# Nanobody design review: UPF0223 protein str0998

The target is UPF0223 protein str0998 from Streptococcus thermophilus.

Target sequence: MTKGNYSYPLDPSWSTEEITTVLHFLSQVEKAYESKVDRDQLLEAYKAFKTVVPGKASEKQLDKAFQEASGFSTYQAVRAAKAKEKGFVTLGK

Starting nanobody, numbered sequentially along the chain: QVQLQESGGGLVQAGGSLRLSCAASGYTLSGNLTGWYRQAPGKEREFVAAIGAYGGTPYADSVKGRFTISRDNAKNTVYLQMNSLKPEDTAVYYCAAFEDIGRYSRPYWGQGTQVTVSS

A model of the two together, with the target as the first chain:
């Protein structure tokens, strides 16, 4: 698709609440690249995401899949947010 | 305040199609994640599809290839096109949106629209 249609990497074993949490985090990462996102909002979404994906290996696999599908890196977005004390994250892909 | 109104449900025979709408007021859908969920009697609410602000359209495995989510920003409305409907798709369908409040997000749910698929 030339308009950026892509799927998010979802695990079929996740509950509806877990899927919703992961979708929300990934949407905040998209916002960081395509517009801007409050650094605290992104980090709160990441904290919730880590309750669903607590392992570093699983997180890296999800990030790789998401980046391959979307072009956005969850790692880079979280890193940028952690480097700020306040304000917005803007990555500009 | 945020209000979400679903419409477009009804009774349809298996193999048929319906288009659900979720119109928002007090909230702008275009910059935010919006989703469709469903709940059949006696079951927990389950994820169906979502649309992100910037091109993400994840679907539950059970509806992939049959359902399409879309958004009309001018009408502040999200749609769910449901094709090749099966009796298993019978449920109340809910629209959900997320409002960012400072460092937190709060989900909003519509009242739901009934979809009944007869065999």

Every structure here, and every gain, loss or neutral effect, is a computational estimate rather than a measurement.

## G52F+G55L+D100W

Applied to the starting template, G52F+G55L+D100W is predicted to be detrimental to binding. In the template, Gly52 and Gly55 of CDR2 lie close to the target, and Asp100 of CDR3 forms a salt bridge with target Lys31. The candidate cannot be placed reliably, so crowding in CDR2 and the lost charge are only possible causes.

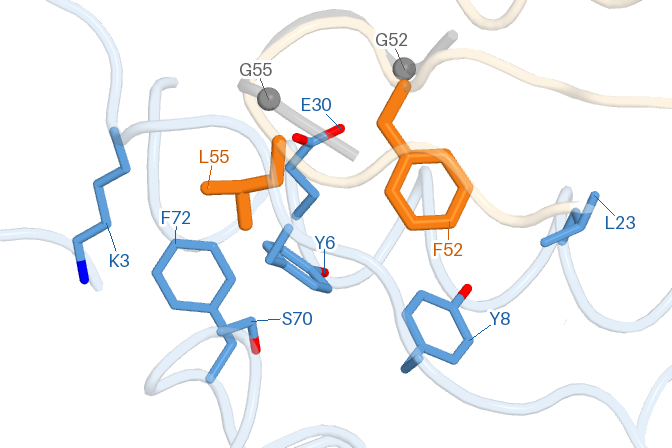
G55L and G52F near target Tyr6, Tyr8 and Glu30, with old side chains gray, new ones orange and target residues blue. Throughout, dashed lines are the polar contacts of just the one model drawn; the text follows the consensus of the predictions, so the two can differ.

## N32Y+G55D

Our model estimates that N32Y+G55D diminishes binding. Tyr32 in CDR1 only grazes target Lys31, as the asparagine does. Asp55 gives up the glycine's backbone hydrogen bond with target Tyr6, and binder Thr57 loses its equivalent, which suggests a looser hold on the target's N-terminal segment.

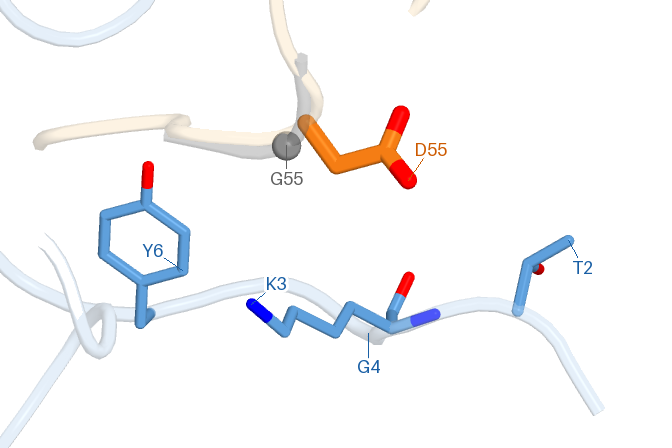
G55D beside target Thr2, Lys3, Gly4 and Tyr6.

## L33Q+G55N+R103L

With L33Q+G55N+R103L, predicted affinity holds steady. Gln33 keeps the leucine's contact with target Leu23 but not Ser27, and Leu103 forfeits the salt bridge to target Glu44. Asn55 retains the backbone bond to target Tyr6 and adds a hydrogen bond to Gly4, perhaps offsetting those losses.

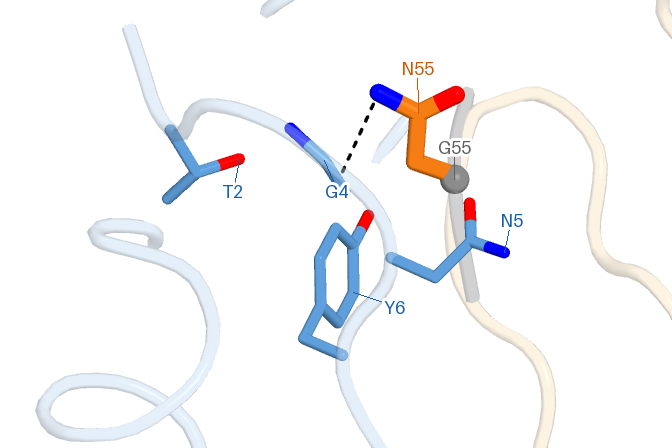
G55N beside target Gly4, Asn5 and Tyr6.

## G56Y

Carrying G56Y, the binder is expected to bind more weakly than the template. Gly56 sits in light contact with target Tyr6, Tyr8 and Glu30. A rigid aromatic ring may fit that space poorly, though there is no dependable model of the complex to confirm it.

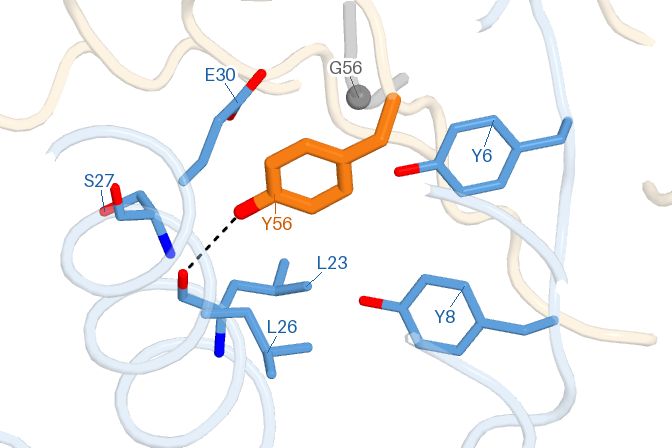
G56Y among target Tyr6, Tyr8, Leu26 and Glu30.

## Y54D+G102F+S105Q

Y54D+G102F+S105Q is flagged for a predicted loss of affinity. In the template, Tyr54 rests against target Glu30, Lys31 and Glu34, Gly102 skims Asp38 and Gln41, and Ser105 hydrogen-bonds to His24 and Gln41. Asp54 could be repelled by the glutamates, but the candidate's placement is uncertain and no mutation is isolated.

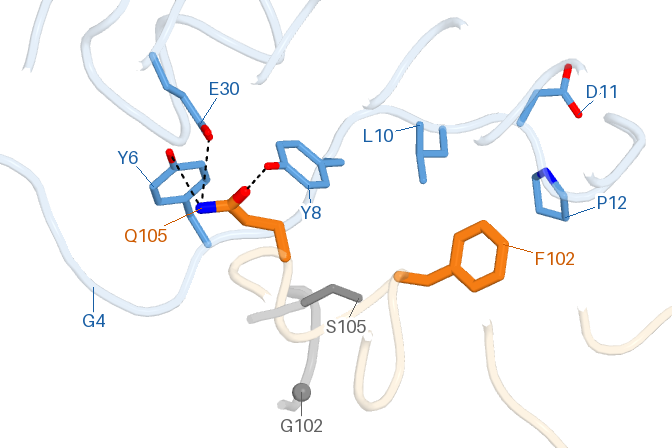
S105Q and G102F, with the old binder laid onto the new pose, near target Tyr6, Tyr8 and Leu10.

## F98Q+R103S+Y104M

Against the template, the computed binding outcome for F98Q+R103S+Y104M is a loss. Gln98 still meets target Thr20, but Ser103 has no salt bridge to target Glu44, and Met104 drops the backbone bond to target Gln41. Binder Asp100 and Ser105 also lose bonds to target Lys31 and His24, suggesting a general weakening of CDR3's polar contacts.

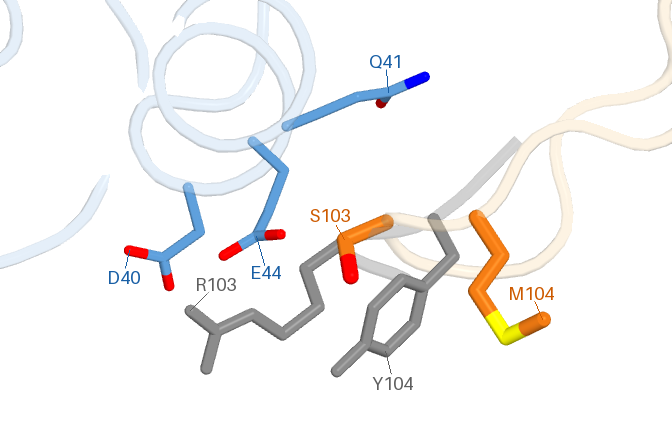
R103S and Y104M near target Asp40, Gln41 and Glu44.

## F98T+Y104L

F98T+Y104L is predicted to be neutral for binding. Thr98 trades the phenylalanine's packing against target Thr20 for a faint contact with His24, and Leu104 loses the backbone bond to target Gln41. Neither aromatic ring appears essential.

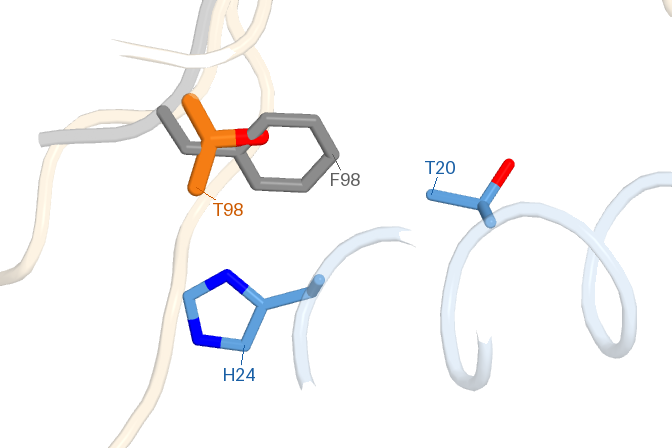
F98T near target Thr20 and His24.

## G55F+T57W+D100Y

Our model estimates that G55F+T57W+D100Y diminishes binding sharply. Large aromatics replace both binder residues that pair with the backbone of target Tyr6, along with the aspartate that bridges to target Lys31. No reliable complex emerges, plausibly because CDR2 and CDR3 are disturbed together.

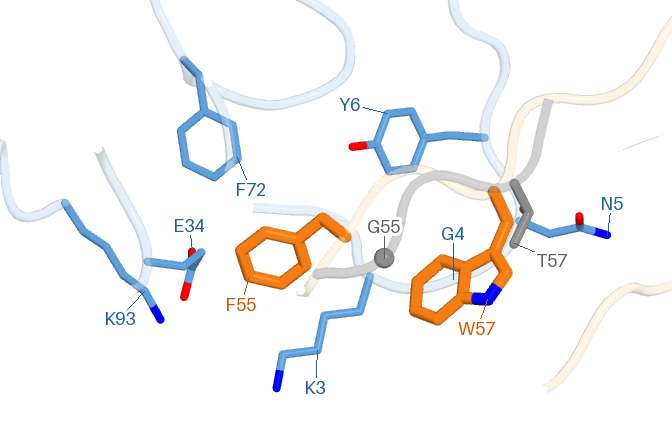
G55F and T57W near target Gly4, Asn5, Tyr6 and Phe72.

## Y104L+S105Y

With Y104L+S105Y, predicted affinity falls steeply, and the binding geometry is unresolved. Y104L is tolerated alongside F98T, so suspicion falls on Tyr105. The template's small serine hydrogen-bonds to target His24 and Gln41 in a space that may not admit a ring.

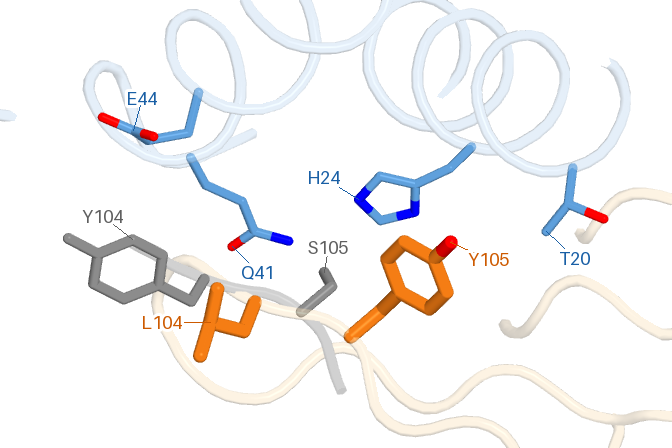
S105Y and Y104L near target Thr20, His24 and Gln41.

## G56I+P58V+Y104G

Carrying G56I+P58V+Y104G, the binder roughly matches the template in modelled affinity. Ile56 reaches target Tyr8 and Ser70, Val58 preserves the proline's hydrophobic contacts, and the backbone of Gly104 bonds to target His24 instead of Gln41. Binder Gly55 and Thr57 lose their backbone pairing with target Tyr6, which may cancel the added packing.

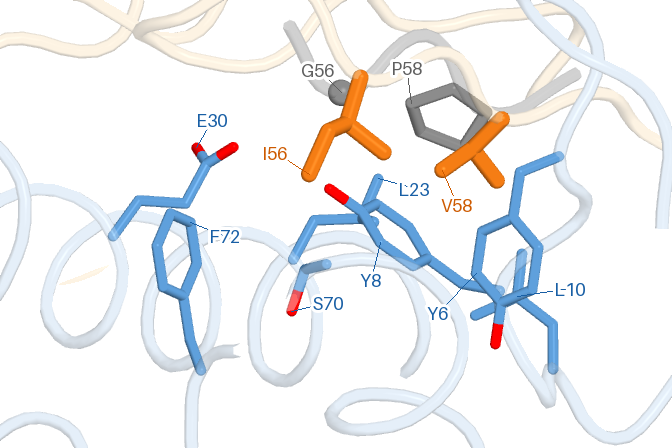
P58V and G56I near target Tyr8, Leu10, Leu23 and Ser70.

## G55S+G56I+R103H

G55S+G56I+R103H registers as making little difference to predicted affinity. Ser55 keeps the bond to target Tyr6 and adds one to Glu30, while Ile56 lies against target Glu30 and Phe66. His103 exchanges the salt bridge with target Glu44 for a hydrogen bond to Asp38. The gains and losses may simply balance.

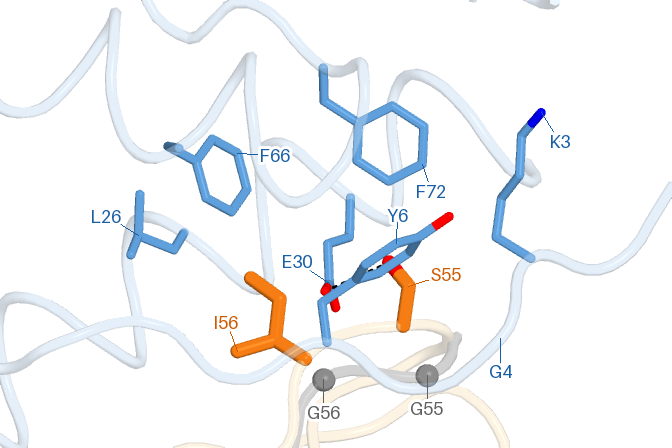
G55S and G56I near target Tyr6, Glu30 and Phe66.

## R103L

The computed binding outcome for R103L alone is a wash. Leucine covers target Asp40 and Glu44 as the arginine does, without the salt bridge. That charge pair seems to contribute little, as is common where water competes for surface charges.

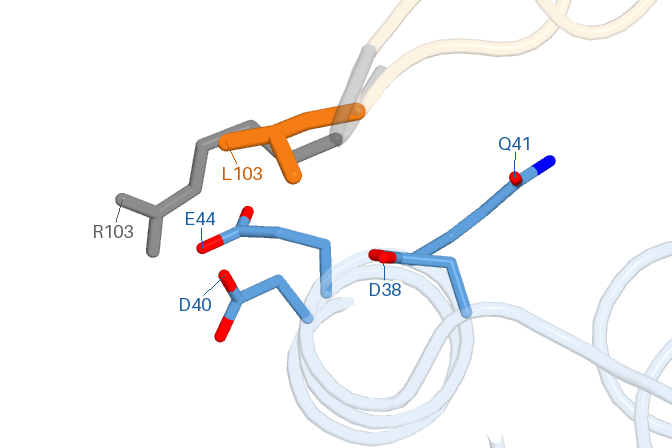
R103L beside target Asp38, Asp40, Gln41 and Glu44.

## G52L+G56I+Y104G

Applied to the still unchanged template, G52L+G56I+Y104G is predicted to be beneficial for binding. Where the glycines make only glancing contact, Leu52 packs against target Leu26 and Ser27, and Ile56 against Glu30, Phe66 and Ser70. Gly104 keeps the backbone bond to target Gln41, although binder Gly55 and Ser105 lose bonds to target Tyr6 and His24.

Burying aliphatic side chains probably outweighs those losses. G56I and Y104G are neutral alongside P58V, which points toward Leu52 without isolating it. This candidate becomes the template.

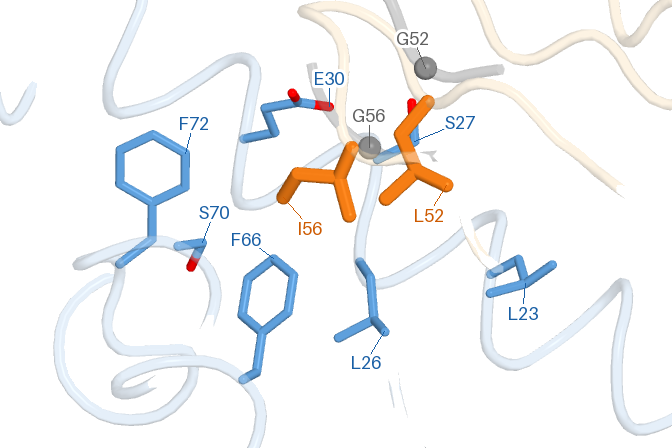
G56I and G52L against target Leu26, Ser27, Glu30, Phe66 and Ser70.

## G55R

Our model estimates that G55R boosts binding greatly. Position 55 keeps its backbone hydrogen bond to target Glu30, and the arginine adds a salt bridge to Glu34 on the same helix. A long, positive side chain suits this acidic patch, the likeliest reason for the gain. Arg55 joins the template.

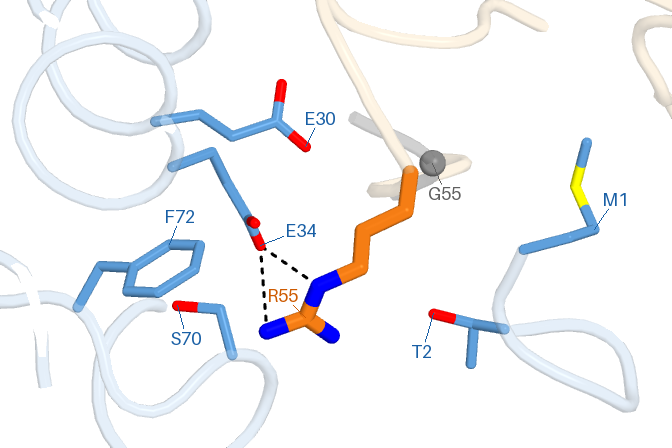
G55R near target Glu30, Glu34 and Phe72.

## R55L+P58Y

With R55L+P58Y, expected affinity holds steady. Leu55 loses the salt bridge to target Glu34. Whereas Pro58 packs only against target Leu23 in this template, Tyr58 also spreads over Ser7, Tyr8, Leu10, Leu26 and Phe66. The broader packing may compensate for the lost charge, but neither mutation is carried forward.

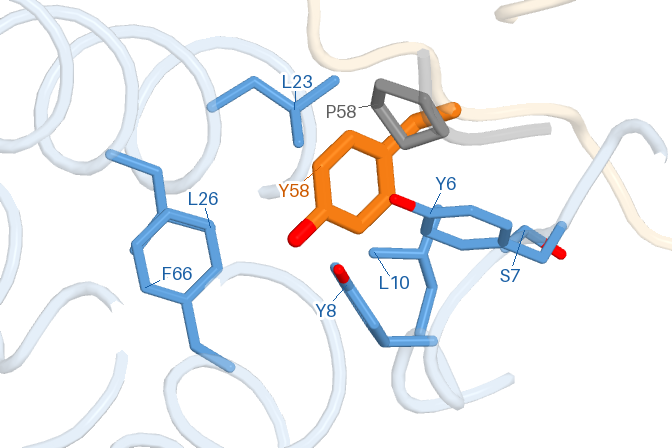
P58Y among target Tyr8, Leu10, Leu23, Leu26 and Phe66.

## Y59H+I101Q+G102S

Carrying Y59H+I101Q+G102S, the binder is predicted to bind about as well as the template, which is retained. Position 59 stays at the fringe of the interface, and a backbone bond to target Gln41 merely passes from binder position 102 to 101. These side chains appear to matter little.

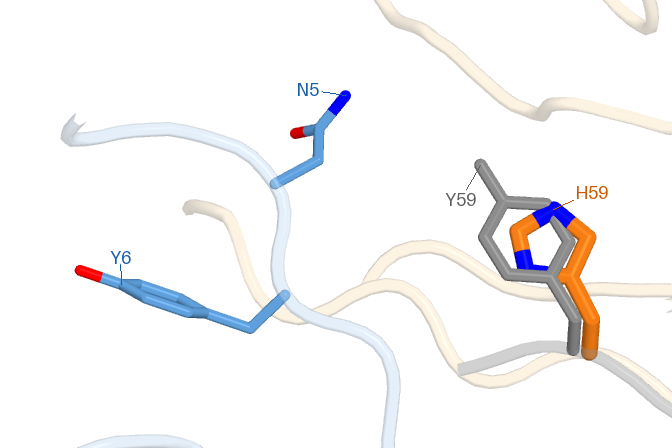
Y59H near target Asn5 and Tyr6.

## P58I+F98V

P58I+F98V is flagged for a predicted gain in affinity. Ile58 extends the proline's contact with target Leu23 to Tyr8 and Leu10, and Val98 packs against target His24 in place of Thr20. Framework residues Arg45 and Phe47 lose backbone hydrogen bonds to target Thr16. Better hydrophobic fit may explain the result, though the two mutations are not separated. Both are kept.

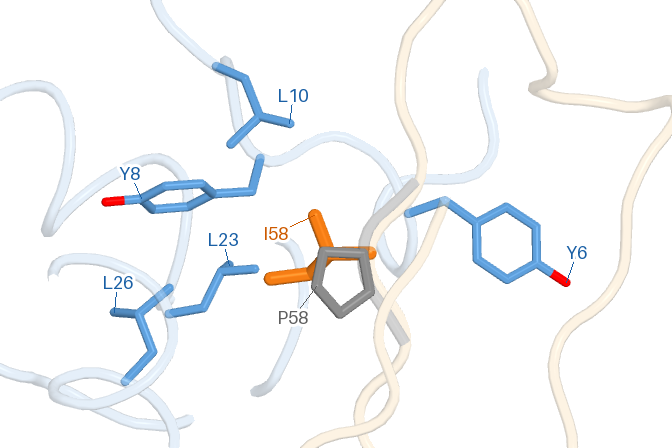
P58I against target Tyr8, Leu10 and Leu23.

## G52L+G55R+G56I+P58I+F98V+Y104G

This last template is the best design overall, with a confidently modelled interface and far better predicted binding than the start.

Final sequence: QVQLQESGGGLVQAGGSLRLSCAASGYTLSGNLTGWYRQAPGKEREFVAAILAYRITIYADSVKGRFTISRDNAKNTVYLQMNSLKPEDTAVYYCAAVEDIGRGSRPYWGQGTQVTVSS

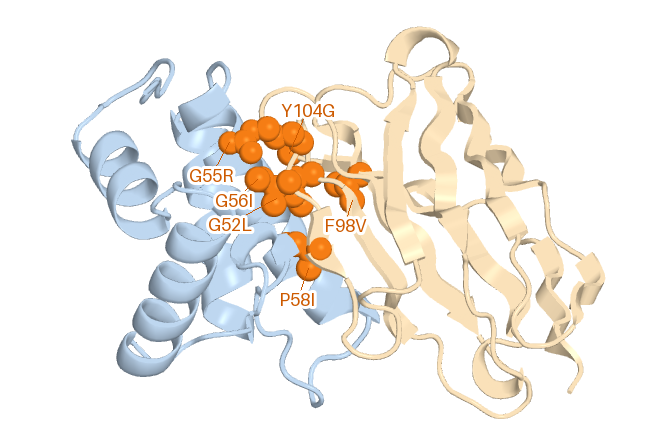
The final complex, with the target pale blue, the binder pale orange and side chains that differ from the start as orange spheres.

## What the target wants from a binder

The predictions favor aliphatic side chains in CDR2: leucine at 52 against target Leu26 and Phe66, isoleucine at 56 against Glu30, Ser70 and Phe72, and isoleucine at 58 against Tyr8, Leu10 and Leu23. The clearest single preference is arginine at 55, paired with target Glu34.

They also favor keeping binder Leu33, Tyr37, Phe47 and Tyr54 along the target's helical face from Thr16 to Glu34. In CDR3, the best design keeps an acidic Asp100 opposite target Lys31 and a small Ser105 beside His24. Binder positions 98, 103 and 104 are more permissive, although the candidate changing all three fares worse.

The main thing to avoid is tyrosine at binder position 56. Aromatics at 52, 55, 57, 100, 102 and 105, and aspartate at 54 or 55 near the target's glutamates, are also suspect, but that evidence comes only from combined mutations.